Client: The target is a DUF3343 domain-containing protein, with this sequence: MNEYVIVFSSSFYTAAYARDRLLQAGINTNLMKTPAQLFGSCGYGITLITNEEGLERIKATLRQNQINWRAIFRLENERGILRYQAV

The starting minibinder is: ESFSDKIERLIEKIENSKFGGDEDFKHLARFLKESKNDPERLSRFLRLEEEFFDDEDGDDEKYKFFKDINKKLKDALKQ

Computed backbone of the complex, before any changes:
């Protein structure tokens, strides 16, 4: 189980639409702002804790709804320092 | 004028605007098409937007267009 952040755009609406579509598919996520300091560019995204199979289901659901994402990050713990690593 | 008619006019406004090819506005238009007969779903979506939207987004033209659309959606939902 890992924490993932899926980053969409500088606008709230794509992230909110993605959350709505995923919820209808039975996948609960949380909206969040994605500051450039942590994610390389400012934007909006969704976050959840899941496994790799769950992430692949999310990607499939987003593709089925014609939703493109900009990046996906995994939260890493490197010697007690929390960082988001692009995956 | 019915709620659905108001939403259909907003969809047309978005699609005919200079932002009609923009991915964010395409997703908004699709959500509106899916929600035009379900005002409670649209209301729930807008409440989430209010929790996350703030003045940090600035004054750009795309943001101002989002604000205009949101105001019209909120007005339609008050009926």
């Amino acid at each position: 189980m890992n924490e993932y952040v899926i980053v969409f755009s500088s606008s709230f609406y794509t992230a909110a639409y993605a959350r709505d579509r995923l919820l209808q598919a039975g996948i609960n996520t949380n909206l969040m702002k994605t500051p450039a300091q942590l994610f390389g560019s400012c934007g909006y995204g969704i976050t959840l804790i899941t496994n790799e199979e769950g992430l692949e289901r999310i990607k499939a659901t987003l593709r089925q709804n014609q939703i493109n994402w900009r990046a996906i990050f995994r939260l890493e713990n490197e010697r007690g320092i929390l960082r988001y690593q692009a995956v | 004028e019915s709620f659905s008619d108001k939403i259909e006019r907003l969809i047309e406004k978005i699609e005919n605007s200079k932002f009609g090819g923009d991915e964010d506005f395409k997703h908004l238009a699709r959500f509106l098409k899916e929600s035009k007969n379900d005002p409670e779903r649209l209301s729930r979506f807008l409440r989430l937007e209010e929790e996350f939207f703030d003045d940090e987004d600035g004054d750009d033209e795309k943001y101002k267009f989002f604000k205009d659309i949101n105001k019209k959606l909120k007005d339609a939902l008050k009926q």

Consultant: Every structure and outcome here is predicted, and none rests on a binding measurement.

Client: What happens if the binder has glutamine in place of Asp24, isoleucine in place of His27, leucine in place of Arg30 and glutamine in place of Arg41?

Consultant: That variant comes out behind in the prediction, so the starting design remains the incumbent, the best so far. Neither can be placed reliably on the target, so contacts offer no explanation.

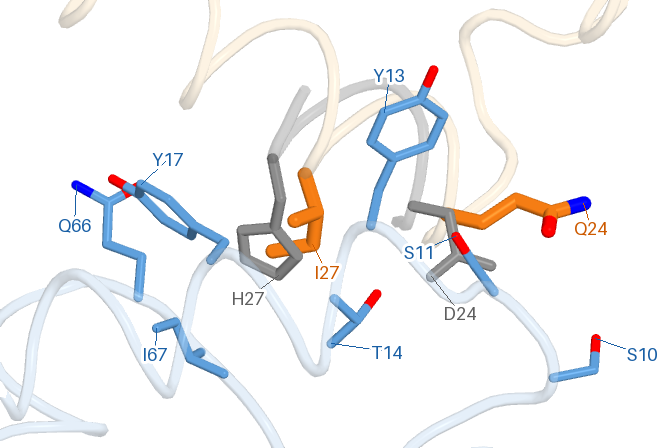
Glutamine in place of Asp24 and isoleucine in place of His27 near target Tyr13, Thr14 and Tyr17, with old side chains gray, new ones orange and target residues blue. Only one of the repeated predictions is pictured each time, with dashes for its possible hydrogen bonds; the description keeps to bonds found in a majority of the models.

Client: And lysine in place of Ser2?

Consultant: It comes out level with the incumbent and is not kept. The lysine sits in a loop at the start of the binder and makes no lasting contact with the target.

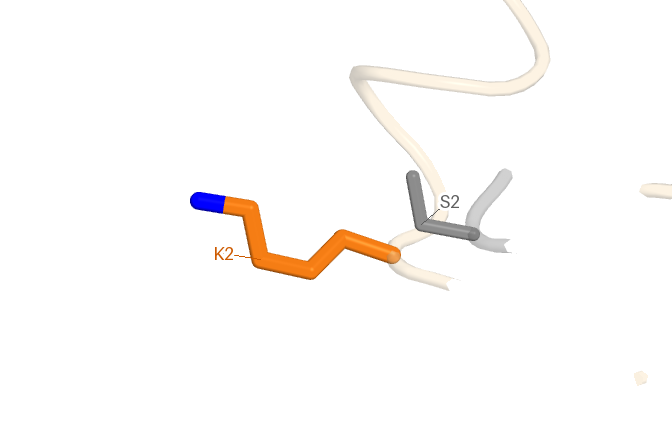
Lysine in place of Ser2, with no target residue near enough to draw.

Client: What about alanine in place of Glu34 with valine in place of Phe53?

Consultant: This pair comes out ahead in the prediction and becomes the incumbent. The binder now has a defined position: Val53, in a loop, rests against target Phe12, while Ala34, in helix 2, grazes target Arg21. Smaller side chains may let the surfaces meet, but neither mutation can be credited alone.

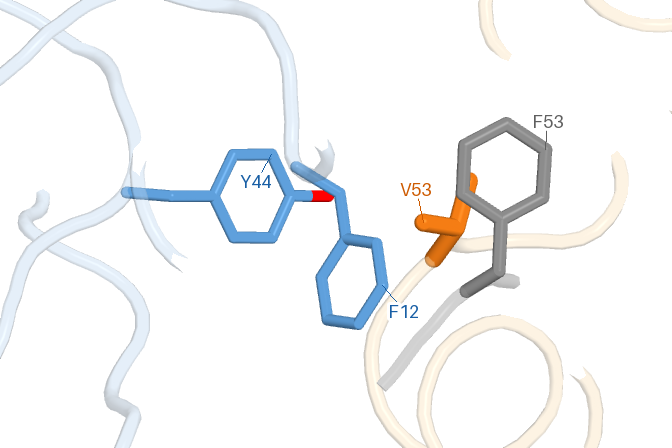
Valine in place of Phe53, beside target Phe12 and Tyr44.

Client: From there, asparagine in place of Asp24 and aspartate in place of Arg41?

Consultant: The prediction puts that behind. In the incumbent, Asp24 on helix 2 hydrogen-bonds to target Ser9 and Thr14, and Arg41 on helix 3 forms a salt bridge with target Asp20. The variant has no dependable placement, perhaps partly because an acid would now face an acid.

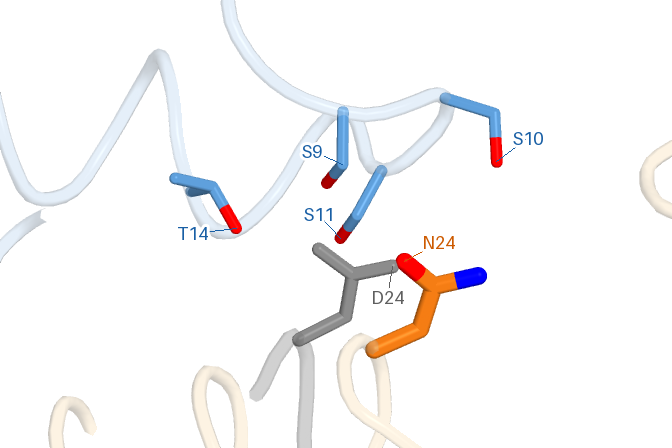
Asparagine in place of Asp24, near target Ser9, Ser11 and Thr14.

Client: How about lysine in place of Leu48 and glutamine in place of Asn70?

Consultant: They come out behind, and the binder's position becomes uncertain. Leu48 on helix 3 lies against target Phe12 and Leu31, a nonpolar patch that probably suits a charge poorly. But Asn70 on helix 4 hydrogen-bonds to target Tyr13, so either mutation could be responsible.

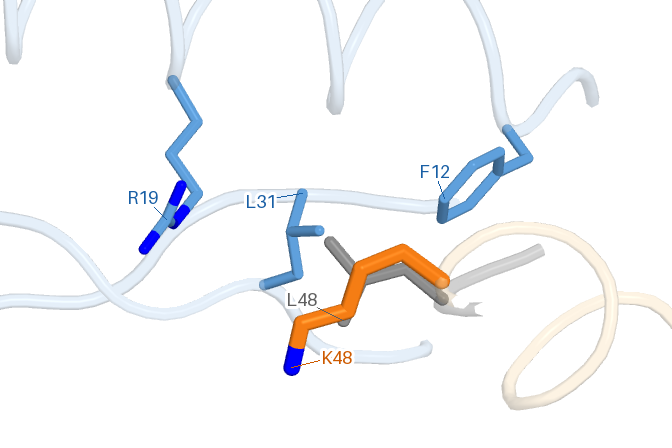
Lysine in place of Leu48, among target Phe12, Arg19 and Leu31.

Client: Histidine in place of Phe45, together with methionine in place of Leu48?

Consultant: This variant falls behind in the prediction, with no clear docking arrangement. The incumbent's Phe45, on helix 3, nestles against target Phe12, Tyr13 and Ala16, next to the patch its Leu48 covers. A more polar ring and a more flexible chain may fit that surface less well.

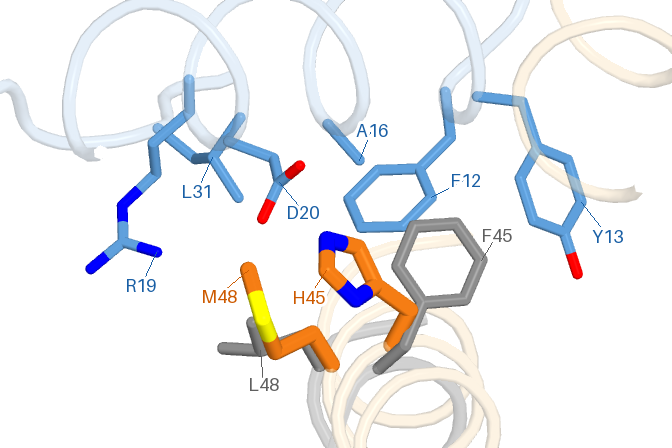
Histidine in place of Phe45 and methionine in place of Leu48, near target Phe12, Ala16 and Leu31.

Client: What does valine in place of Ile11 do?

Consultant: The prediction is essentially unchanged, and Ile11 stays. Neither side chain at this helix 1 position engages the target consistently.

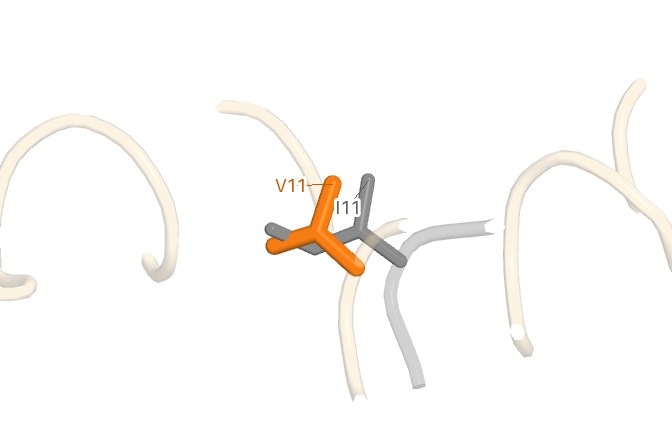
Valine in place of Ile11, with no target residue within drawing range.

Client: Suppose we take leucine in place of Phe31, isoleucine in place of Ser35, tryptophan in place of Glu49 and leucine in place of Phe65?

Consultant: That comes out ahead, and all four mutations join the incumbent. Trp49 on helix 3 contacts target Phe12 and Tyr13, as the glutamate does, and adds a hydrogen bond to that tyrosine. Binder Leu31 on helix 2 still touches target Asp20 but lacks the phenylalanine's contact with target Tyr17, while binder positions 35 and 65 have no regular target partner. An indole against aromatic rings is a plausible source of the gain, though this variant does not isolate it.

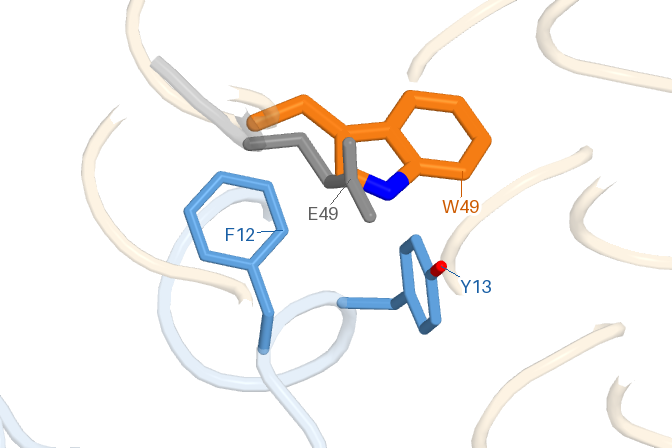
Tryptophan in place of Glu49, beside target Phe12 and Tyr13.

Client: And threonine in place of Arg41?

Consultant: Threonine comes out behind in the prediction. It only brushes target Asp20, so the salt bridge is gone, and the binder shifts on the target. This suggests the long, positive arginine helps set the binder's position, despite the like charge of target Arg21 nearby.

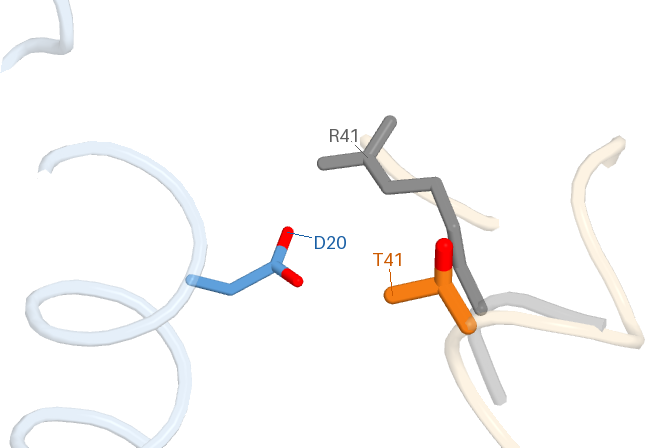
Threonine in place of Arg41 near target Asp20, with the old binder laid onto the new pose.

Client: What of arginine in place of Phe45 and valine in place of Phe52?

Consultant: They come out far behind, and the variant cannot be placed with confidence. The incumbent's Phe52, on helix 3, sits among target Phe12, Leu31, Met32, Lys33 and Tyr44, with a backbone hydrogen bond to that tyrosine. Valine probably underfills this site, while arginine would bring charge to target Phe12 and Ala16. Their shares of the loss are unknown.

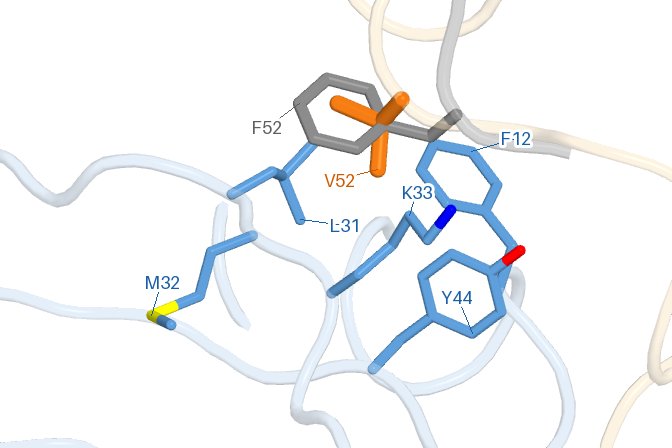
Valine in place of Phe52, among target Phe12, Leu31, Met32, Lys33 and Tyr44.

Client: Leucine in place of Phe66?

Consultant: In the prediction it comes out ahead, making it the new incumbent. Both side chains reach from helix 4 to target Tyr13, and binder His27 now touches that ring too. The smaller leucine may let its neighbours settle around the tyrosine, though the contacts explain little.

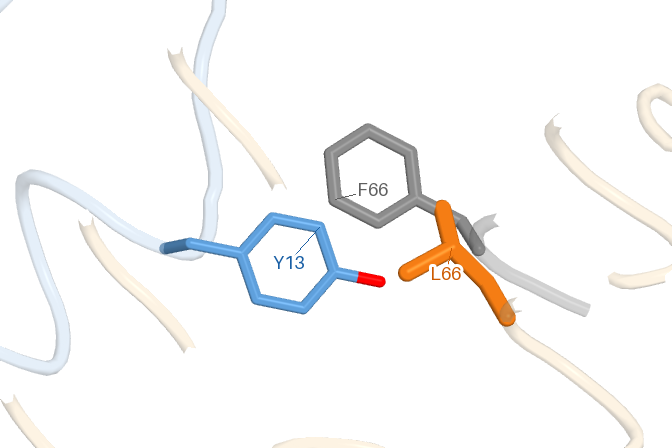
Leucine in place of Phe66, beside target Tyr13.

Client: How does asparagine in place of Phe45 fare with isoleucine in place of Leu48?

Consultant: It lands far behind the incumbent. Asn45 gives up the packing against target Phe12 and Ala16, and Ile48 only skims target Phe12, Arg19 and Leu31, where leucine sits snugly. The likely cost is looser nonpolar packing along helix 3.

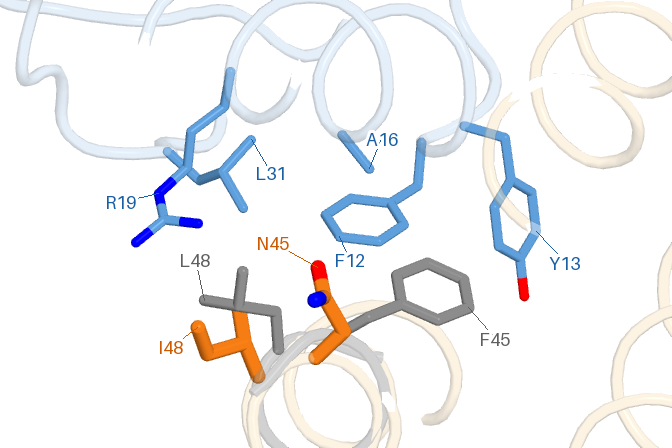
Isoleucine in place of Leu48 and asparagine in place of Phe45, near target Phe12, Ala16, Arg19 and Leu31.

Client: Consider methionine in place of Glu1, aspartate in place of Ala34, arginine in place of Trp49 and glutamate in place of Asp75.

Consultant: That set comes out behind. Arg49 keeps a hydrogen bond to target Tyr13 but no longer lies against its ring. Asp34 gains a salt bridge with target Arg21, yet also approaches the like charge of target Asp20. Binder positions 1 and 75 make no persistent target contact, so the other two mutations seem likelier causes.

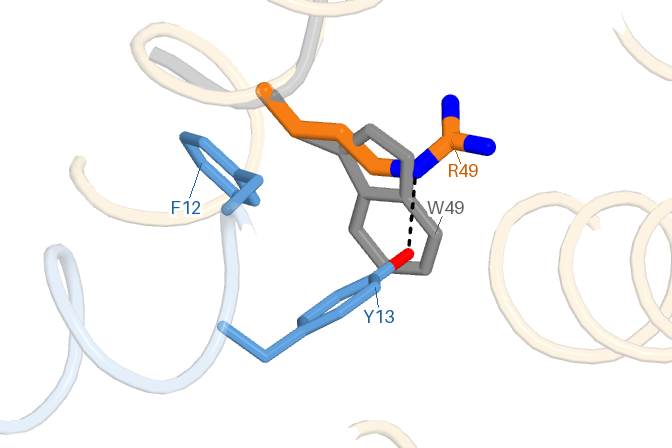
Arginine in place of Trp49, beside target Phe12 and Tyr13.

Client: What about just phenylalanine in place of Trp49?

Consultant: The prediction places it far behind. Phenylalanine still meets target Phe12 and Tyr13, but cannot hydrogen-bond to the tyrosine. Being aromatic is apparently not enough here: tryptophan's larger surface, its ring NH, or both may matter.

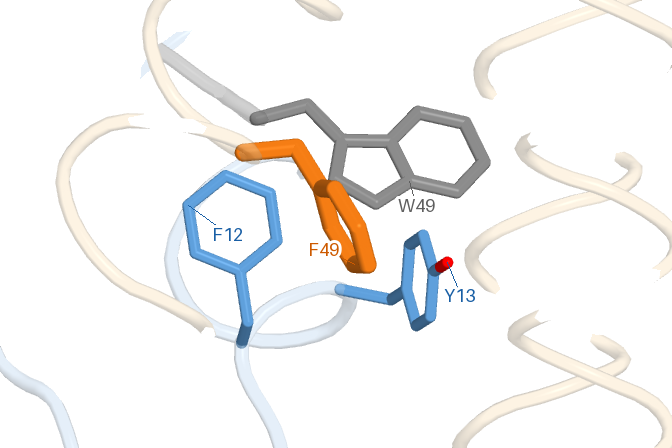
Phenylalanine in place of Trp49, beside target Phe12 and Tyr13.

Client: Isoleucine in place of Asp24, plus leucine in place of His27?

Consultant: Together they come out far behind. Asp24 hydrogen-bonds to target Ser11, and His27 to target Thr14. Both bonds disappear, although Ile24 still touches target Tyr13 and Leu27 meets target Thr14 and Tyr17. Taking partners away from those hydroxyls may be costly, but the two mutations cannot be judged separately.

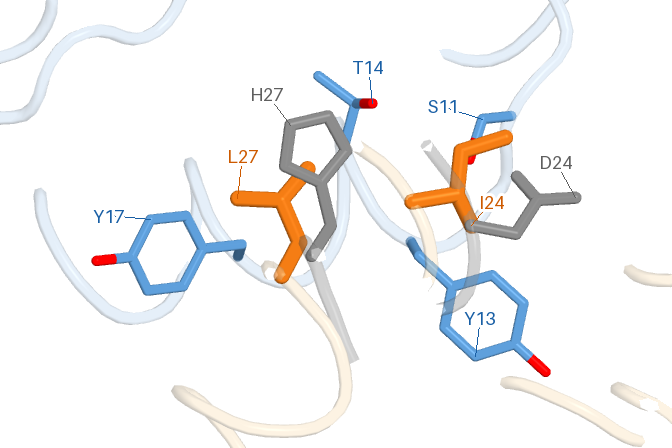
Leucine in place of His27 and isoleucine in place of Asp24, near target Ser11, Tyr13, Thr14 and Tyr17.

Client: And methionine in place of Phe45?

Consultant: This single mutation comes out far behind in the prediction. Methionine touches target Phe12 and Tyr13 but loses target Ala16. Since it too is nonpolar, the site seems to favor the broad, rigid shape of a phenyl ring, which fits the results of the variants carrying histidine, arginine or asparagine there.

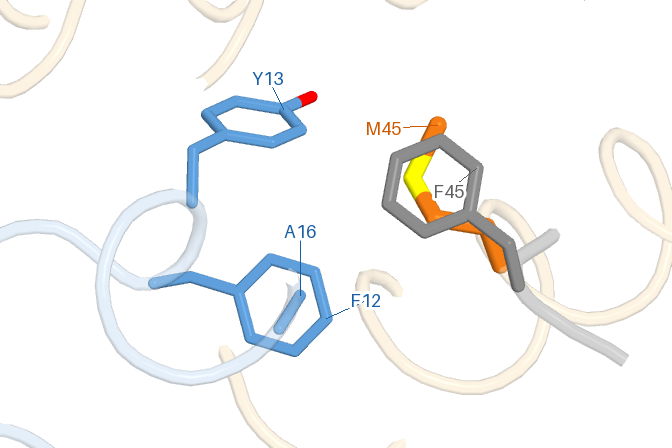
Methionine in place of Phe45, among target Phe12, Tyr13 and Ala16.

Client: What happens with arginine in place of Ala34?

Consultant: Arginine comes out behind. Alanine only just reaches target Asp20 and Arg21, whereas the new side chain presses against target Arg21, positive against positive. With opposite charges adjacent on the target, either charge on the binder may meet repulsion, as the aspartate variant also suggests.

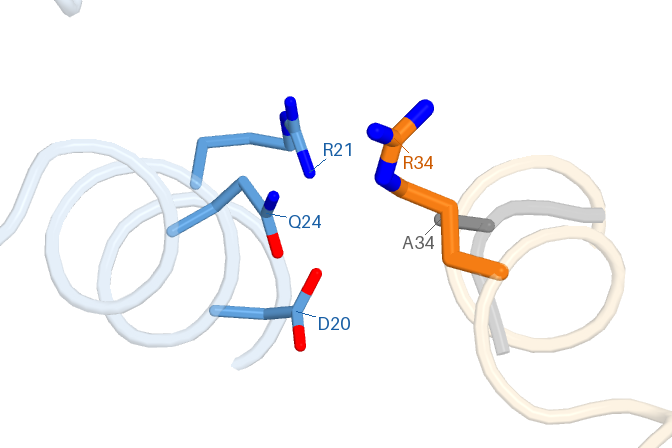
Arginine in place of Ala34, near target Asp20, Arg21 and Gln24.

Client: Take glutamine in place of Leu28, lysine in place of Arg30, lysine in place of Arg41 and tyrosine in place of Trp49.

Consultant: The variant ends up far behind in the prediction. On helix 2, Gln28 adds a hydrogen bond to target Tyr13 and Lys30 stays against target Tyr17. Lys41 keeps the salt bridge with target Asp20 but loses target Gln24, and Tyr49 lacks tryptophan's hydrogen bond to target Tyr13. Given the phenylalanine result, losing Trp49 is a reasonable suspect, though the others may contribute.

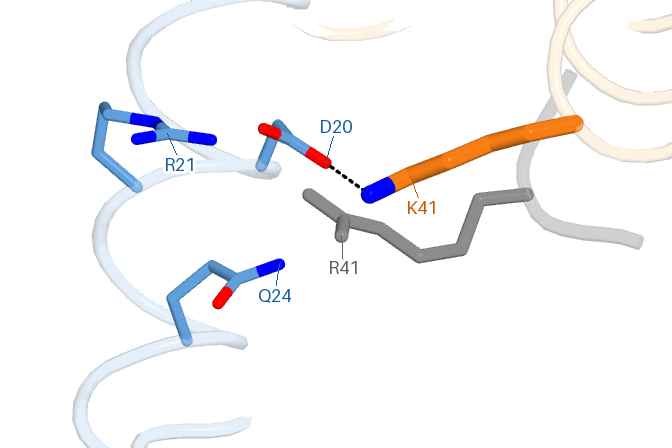
Lysine in place of Arg41, near target Asp20, Arg21 and Gln24.

Client: And phenylalanine in place of His27?

Consultant: It comes out far ahead in the prediction and becomes the incumbent. Phe27 gives up the hydrogen bond to target Thr14, keeps the packing against target Tyr13 and Thr14, and adds target Tyr17. Binder Arg30 also gains a hydrogen bond to the backbone of target Gln66. A ring spanning both tyrosines appears to be worth more than histidine's polar bond. The earlier leucine misses target Tyr13, and that variant also lacks binder Asp24, either of which could explain the contrast.

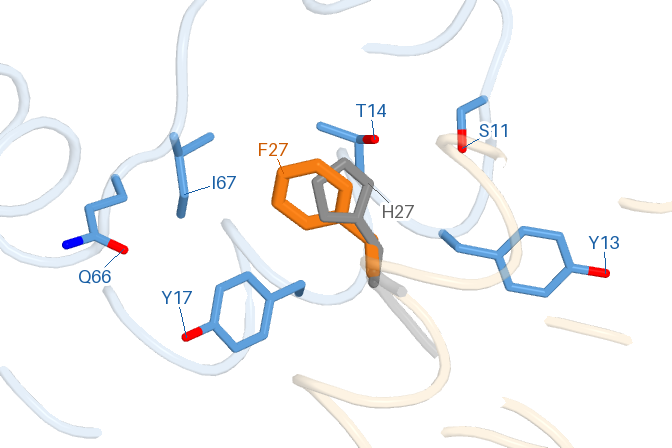
Phenylalanine in place of His27, near target Tyr13, Thr14, Tyr17 and Gln66.

Client: Which design is best overall?

Consultant: That incumbent, which comes out far ahead of the start in the prediction: ESFSDKIERLIEKIENSKFGGDEDFKFLARLLKAIKNDPERLSRFLRLWEEFVDDEDGDDEKYKLLKDINKKLKDALKQ

It carries Phe27, Leu31, Ala34, Ile35, Trp49, Val53, Leu65 and Leu66 as its mutations, and its interface is predicted with confidence.

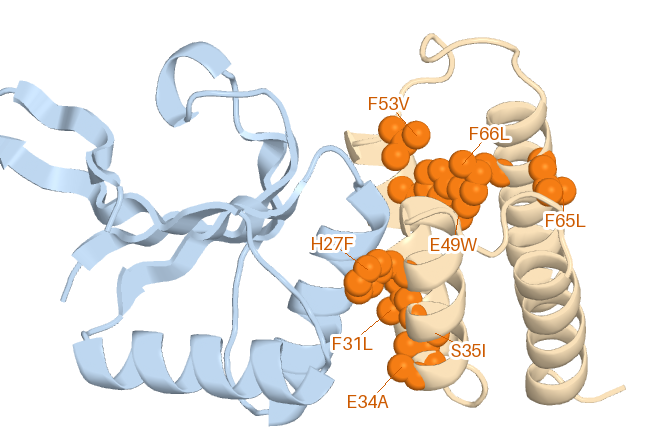
The final complex, with the target pale blue, the binder pale orange and side chains that differ from the start as orange spheres.

Client: So what does this target want from a binder?

Consultant: The predictions favor close nonpolar packing around target Phe12, Tyr13 and Tyr17. The binder's Phe45, Leu48, Trp49, Phe52 and Val53 gather around target Phe12, while its Phe27, Leu28 and Leu66 help enclose target Tyr13, and its Phe27, Arg30 and Leu31 meet target Tyr17. Single mutations most strongly support phenylalanine at binder positions 27 and 45 and tryptophan at 49, with a smaller gain for leucine at 66. Trp49's hydrogen bond does not appear in the final complex, so its size may matter more than that bond. The case for binder Leu48 and Phe52 rests on contacts and combined mutations.

Around that core, the predictions favor polar partners: binder Arg41 for target Asp20, binder Glu23 and Asp24 for the hydroxyls of target Ser9, Ser11 and Thr14, and binder Arg30 for the backbone of target Asn65 and Gln66. Binder position 34 fares best as a small, neutral alanine. They argue against putting a charge there, removing the salt bridge at 41, or putting smaller or charged side chains on the nonpolar face of helix 3, where even conservative swaps can bring a large predicted loss.